The target was a bacterial S-adenosylmethionine decarboxylase proenzyme, the precursor of an enzyme in polyamine synthesis. The site of interest combined a helical surface with a neighboring strand near the end of the chain.

Target sequence: MNRDPLFECEIKLGTHIIVDAWGCPQNLLNDKETIAYITREAVRVSGATLINLCVHRFSPHGITATATLAESHLAIHTWPEHGYLGMDLFFCGAGAPDWAAKYVILTSEASTIEIRELSRGMLPIR

The starting minibinder, 68 residues long: QLTAEELFALYMKALNKSERKSRAFKRLLYRLARENGFEAYENPDGSGYVSFTNEILKQSRREFIAAN

The two are predicted to dock like this:
């Protein structure tokens, strides 16, 4: 209840953005090259530095893309059979994780979007 | 009163930055979402949750869930 004054003085080590996107086109969600492209572009528009991108397509369907960034990570997981895309971004310090989230949300063609934002590594300041 | 589409567009606009204004603007948007009947909550530090589901989107989501 009395956390407001502490939050005015606190520092966070990172921001975690979590997106659940439903109603996405199944062909989009099962296309490895499209998911790889979306992941790279999300990183580019965020201004983050891409260190490594791993993209895997599961049998019979579903794709996981994980991007290691100098600023932490971006991951995308798809369930084409459910029309679902899950994304999470963890950015430490500076950066524009909001741009990456915006790009993925808009290019997923979802009909329903749920967004959670979490402050990570909360450090009290006197 | 804001429509679901208008609120979504404003929230997406707020997502395009890392400045103090974006945090304050997002807190306003969480409040507006609740006042207009959308599911949302916020923490004092500007983190929070928002769902862009309305009667049309809820119908599509229910049909999706029922099919799976």

The structures and binding effects described here may be plausible, but all were computed rather than measured. Each step applied one or more changes to the working design, meaning the best binder so far. At first that was the starting sequence, which could not be placed on the target with confidence.

Step 1, Y49→N in the binder's second strand, was predicted to weaken binding. An aromatic ring gave way to a small amide that is generally less at home in strands, but neither version had a dependable pose to explain the loss.

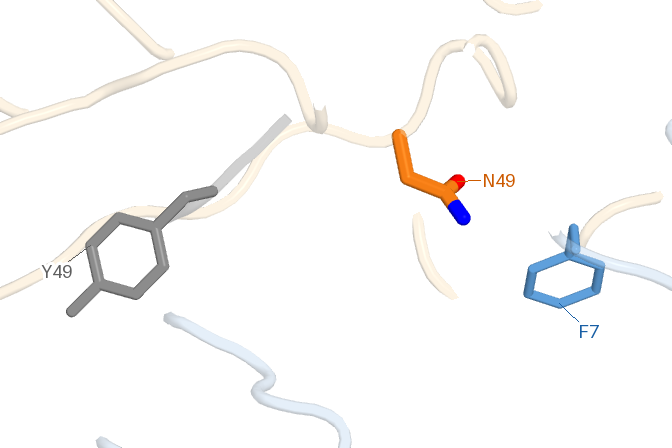
Y49→N near target F7, with the old side chain in gray, the new one in orange and the target in blue. Here and below, any dashes link polar atoms that lie close in one sampled model; the text goes by what most predictions agree on, which may be fewer bonds.

Step 2 made G48→S in the same strand, and predicted affinity decreased. Serine added a small polar side chain and restricted the backbone, while the binder's placement stayed uncertain.

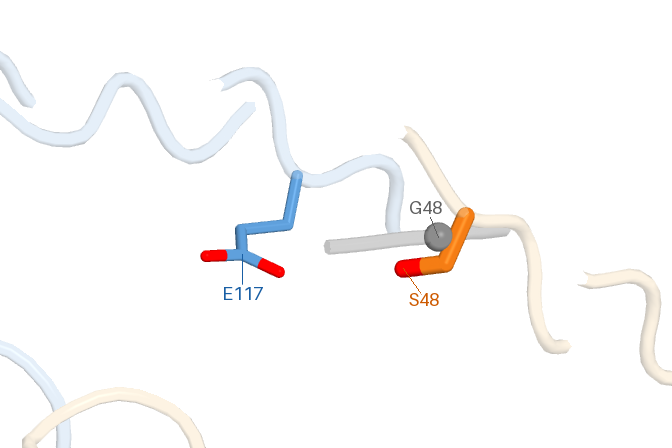
G48→S with target E117.

In step 3, E5→D + K26→R, in the first and second helices, was predicted to diminish binding. Both changes kept their charge and altered its reach. Their effects could not be separated here.

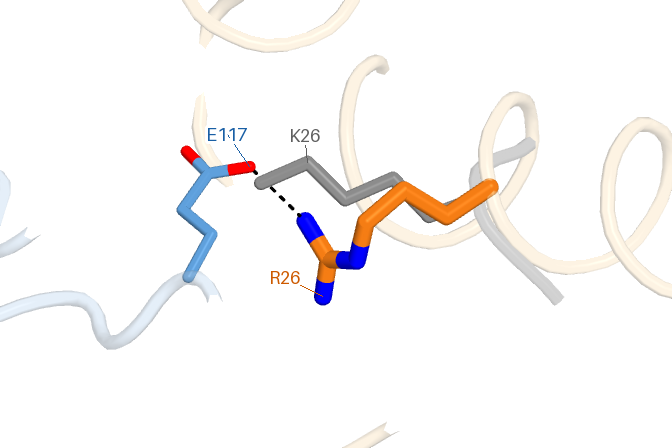
K26→R with target E117.

Step 4 combined S22→A + K26→R in the second helix, and predicted affinity decreased. The pair removed a hydroxyl and broadened a positive group, with no reliable contacts to interpret.

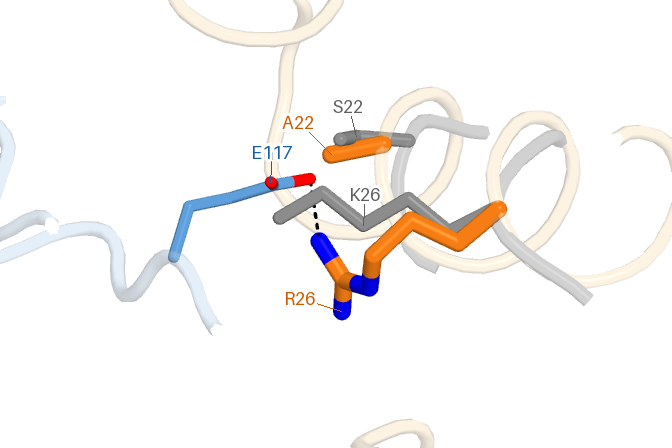
S22→A + K26→R with target E117.

Step 5, N16→G + S22→K + G48→K + L57→R, was predicted to weaken binding. It put a flexible glycine in a loop and added positive charges to the second helix, second strand and third helix, without settling the pose.

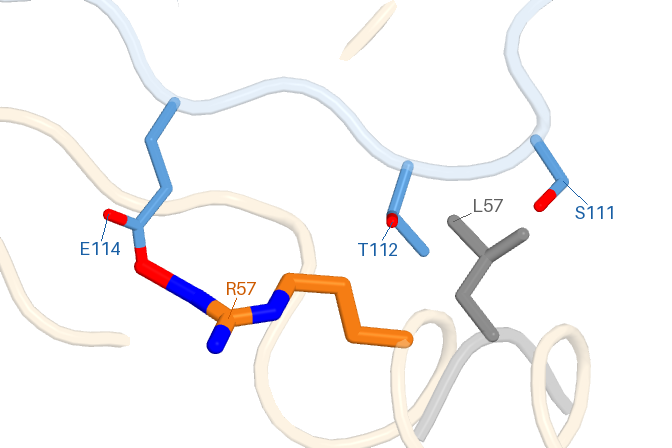
L57→R with target S111, T112 and E114.

With Y11→R + K17→A + V50→E + F64→V in step 6, predicted affinity decreased. Charges replaced largely nonpolar groups in the first helix and second strand, while side chains in a loop and the third helix shrank. No trustworthy interface emerged.

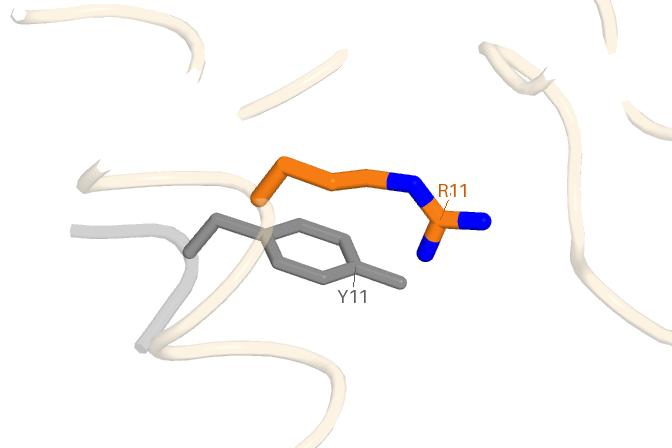
Y11→R, with no target residue close enough to draw.

Step 7 tried F52→M in the second strand, which was predicted to diminish binding. A flexible hydrophobic chain replaced a rigid ring, but where either met the target was unclear.

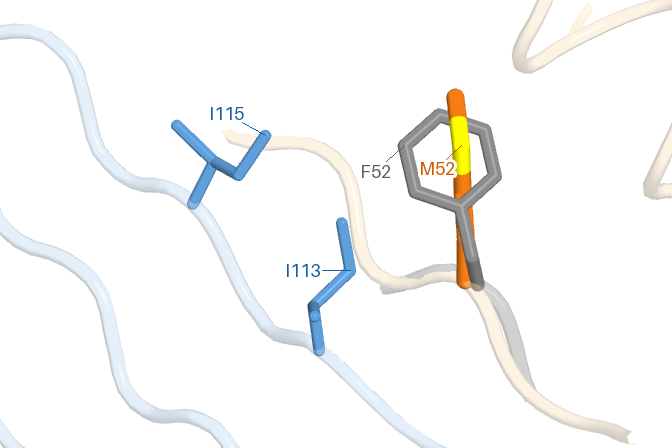
F52→M with target I113 and I115.

Step 8, M12→E + Y30→R + G48→D + F64→Q, was predicted to weaken binding. All three helices and the second strand became more polar. Lost hydrophobic packing was a possible cause, though no firm pose could confirm it.

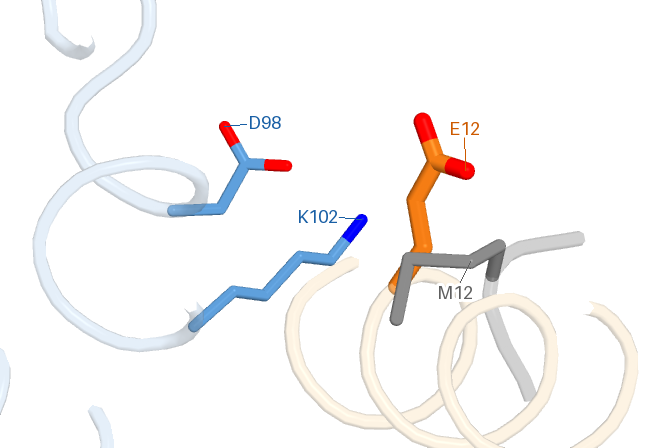
M12→E with target D98 and K102.

Step 9 made L57→I in the third helix, and predicted affinity decreased. Isoleucine branches close to the backbone and generally suits helices less well, but there were no dependable contacts to compare. The starting sequence remained the working design.

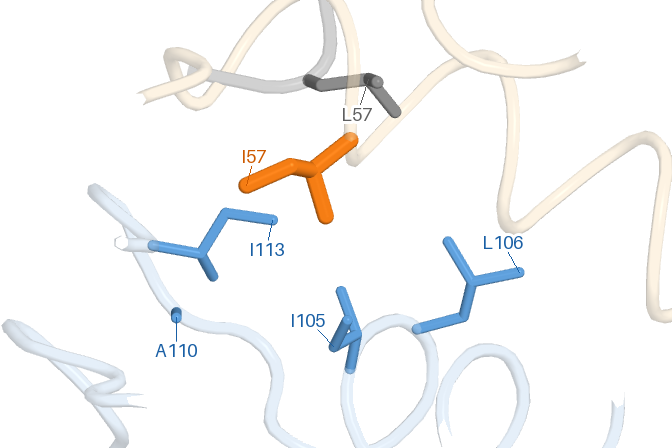
L57→I with target I105, L106, A110 and I113.

Step 10, N16→D + V50→I + S51→A + N54→Q, was predicted to strengthen binding, and all four changes entered the working design. The binder now had a well-defined pose. Its loop residue D16 rested against target K102 and formed a salt bridge, which neutral asparagine could not have done. In the second strand, binder I50 made a backbone hydrogen bond with target I115, as paired strands do.

Binder A51 only grazed target I113 and E114, and binder Q54, in the third helix, just brushed target S111 and T112. Charge pairing and strand pairing may both have helped, but no single change could take the credit.

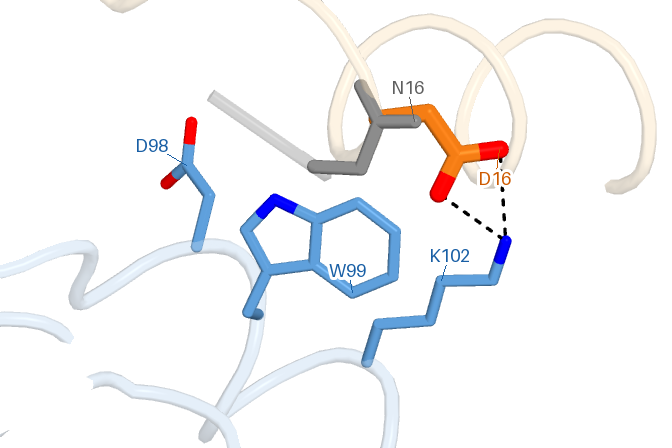
N16→D with target D98, W99 and K102.

In step 11, K26→R alone was predicted to weaken binding greatly. From the second helix, the lysine had formed salt bridges with target D98 and E117, and with arginine the binder lost its defined placement. Since the charge was unchanged, the larger, flatter tip probably fitted poorly there. That may also have contributed to the losses in steps 3 and 4. The lysine stayed.

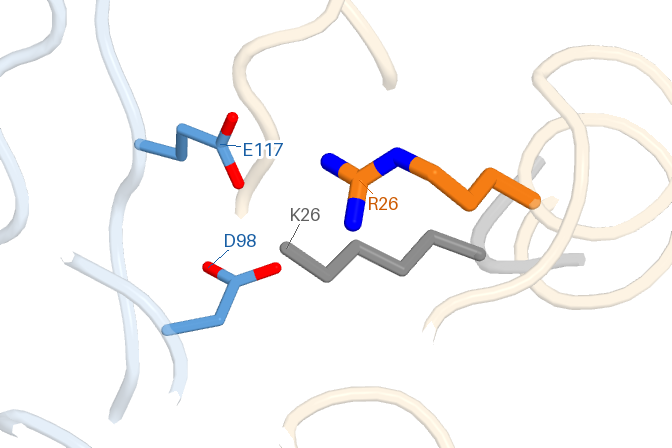
K26→R with target D98 and E117.

Step 12, L57→F, left predicted affinity essentially unchanged. Neither side chain kept up contact with the target from this third-helix position, which may be why the extra bulk mattered little. The working design kept leucine.

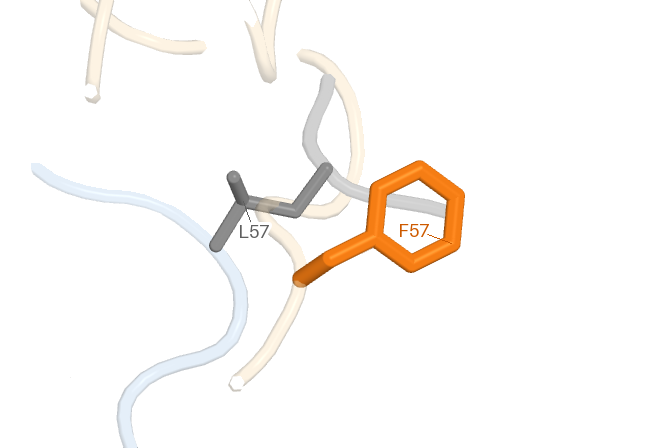
L57→F, with no target residue within drawing range.

Step 14's predecessor, step 13, made F8→Y + F52→M, and predicted affinity decreased sharply. Binder F8, in the first helix, had nestled against target I105 and L106. Binder F52 had lain against target I113 and shared a backbone hydrogen bond with it. The variant had no reliable pose and was dropped. Either a hydroxyl in a greasy patch or the loss of the strand's ring could have been responsible, although only the methionine had been tried alone, in step 7.

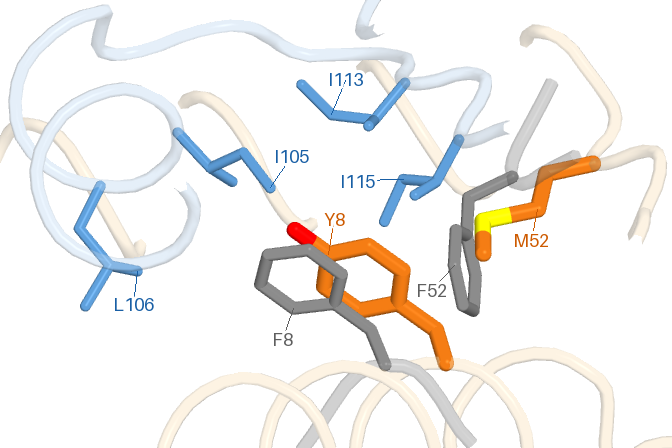
F8→Y + F52→M with target I105, L106, I113 and I115.

Step 14, E5→D + S22→A, was predicted to boost binding, and both changes were carried forward. Their own contacts did not explain the gain. Neither acid at binder position 5 touched the target consistently, and alanine at 22 gave up serine's hydrogen bond to target D98 for only a glancing contact.

Elsewhere, binder F8 gained packing against target I113, so a small adjustment in fit may have helped, as may alanine's preference for helices. Each change had earlier been part of a losing pair, but with K26→R and on the starting sequence.

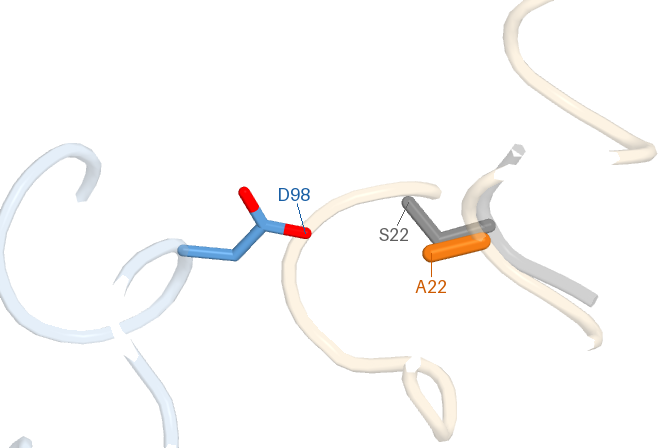
S22→A with target D98.

In step 15, F52→V was predicted to diminish binding greatly. The phenylalanine's backbone had been hydrogen-bonded to that of target I113, whereas the valine variant could not be placed reliably. Valine and methionine can both make that backbone bond, so their poor showing suggested that the ring's size and shape mattered. The working design retained F52.

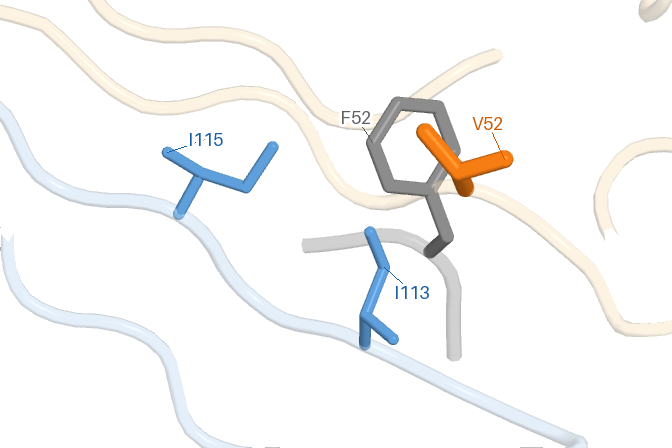
F52→V with target I113 and I115.

Step 16 made R61→L in the third helix, and predicted affinity increased greatly, giving a new working design. Arginine had donated a hydrogen bond to the backbone of target A110. Leucine instead settled against target L106, matching one hydrophobic side chain with another.

The pose shifted too. Binder A4 came to rest on target L106 and T107, and binder D5 gained a hydrogen bond to target Y37. In exchange, binder F8 lost its packing with target I105 and I113, as did binder Y11 with target I115. The benefit probably reflected this wider reseating around L106 as well as the leucine's own contact.

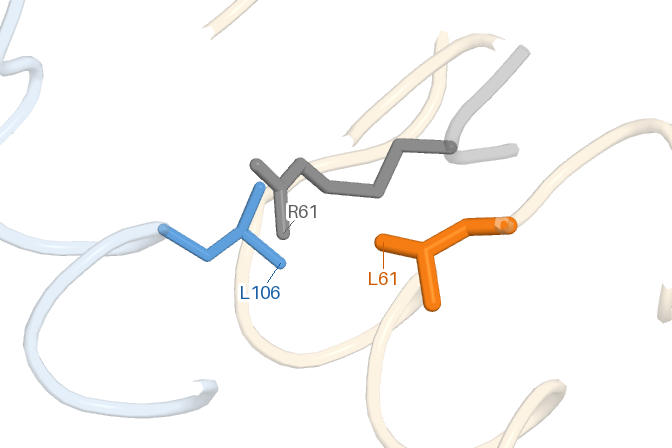
R61→L with target L106.

With Y11→F in step 17, predicted affinity stayed about the same. This first-helix tyrosine had only skimmed target W99 and K102, while phenylalanine pressed against both and against L106. However, binder D5 lost hydrogen bonds to target Y37 and Y103, and binder F52 lost packing with target I105. Gains and losses may have cancelled, and the change was not kept.

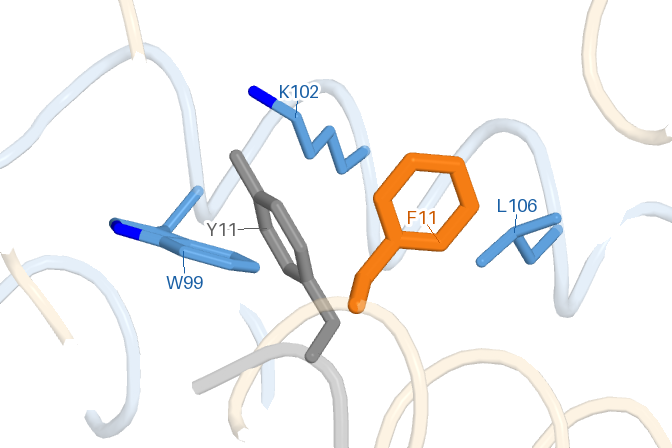
Y11→F with target W99, K102 and L106.

Step 18, L10→R in the first helix, was predicted to leave binding much as it was. Neither residue had a lasting contact with the target, which probably explained why a charge was tolerated. The leucine remained.

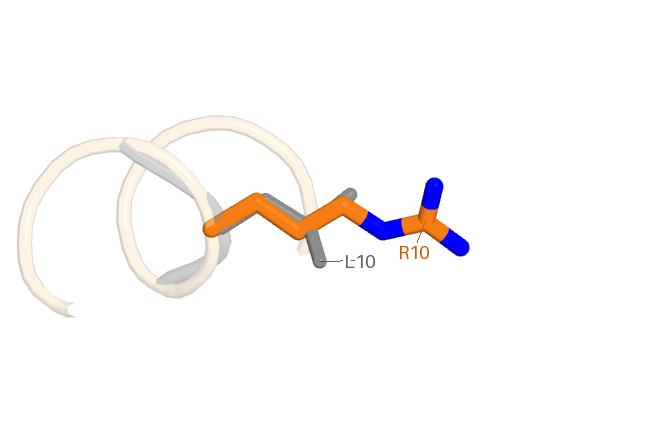
L10→R, with no target residue near enough to show.

The best design overall came from step 16, with a confidently modelled interface and far stronger predicted binding than the start. It carried E5→D + N16→D + S22→A + V50→I + S51→A + N54→Q + R61→L.

Final sequence: QLTADELFALYMKALDKSERKARAFKRLLYRLARENGFEAYENPDGSGYIAFTQEILKQSLREFIAAN

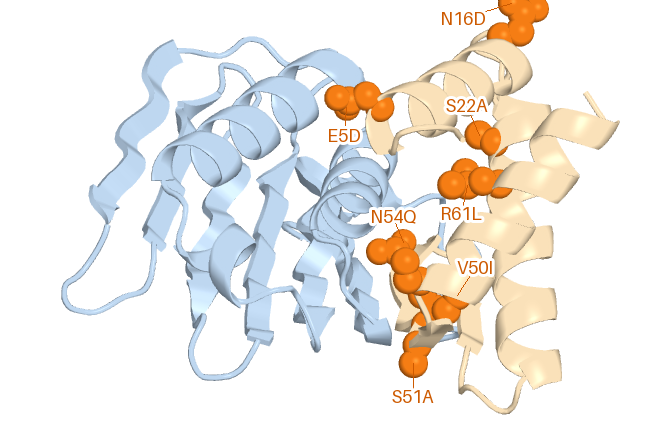
The final complex, with the target in pale blue, the binder in pale orange and side chains that differ from the start as orange spheres.

The predictions favored a binder that paired with the target's strand and covered the adjacent helical surface. Binder G48, I50, F52 and Q54 made backbone hydrogen bonds to target E117, I115, I113 and S111, respectively, and F52 also lay against target I105, I113 and I115. Binder A4, L7, F8, Q54, L57, K58 and L61 gathered around target L106, while binder F8, M12 and L15 covered target W99. Among the polar contacts, binder K26 paired with target E117, and binder D5 with target Y37 and Y103. The earlier salt bridge from binder D16 was not among the final contacts.

On the binder, the clearest predicted preferences were for hydrophobic leucine over arginine at 61, an aromatic phenylalanine at 52 and lysine at 26. Phenylalanine at 8 looked important too, though it was never changed alone. The predictions argued against arginine at 26 and methionine or valine at 52, and offered no clear reward for extra packing at 11 that came with losses elsewhere.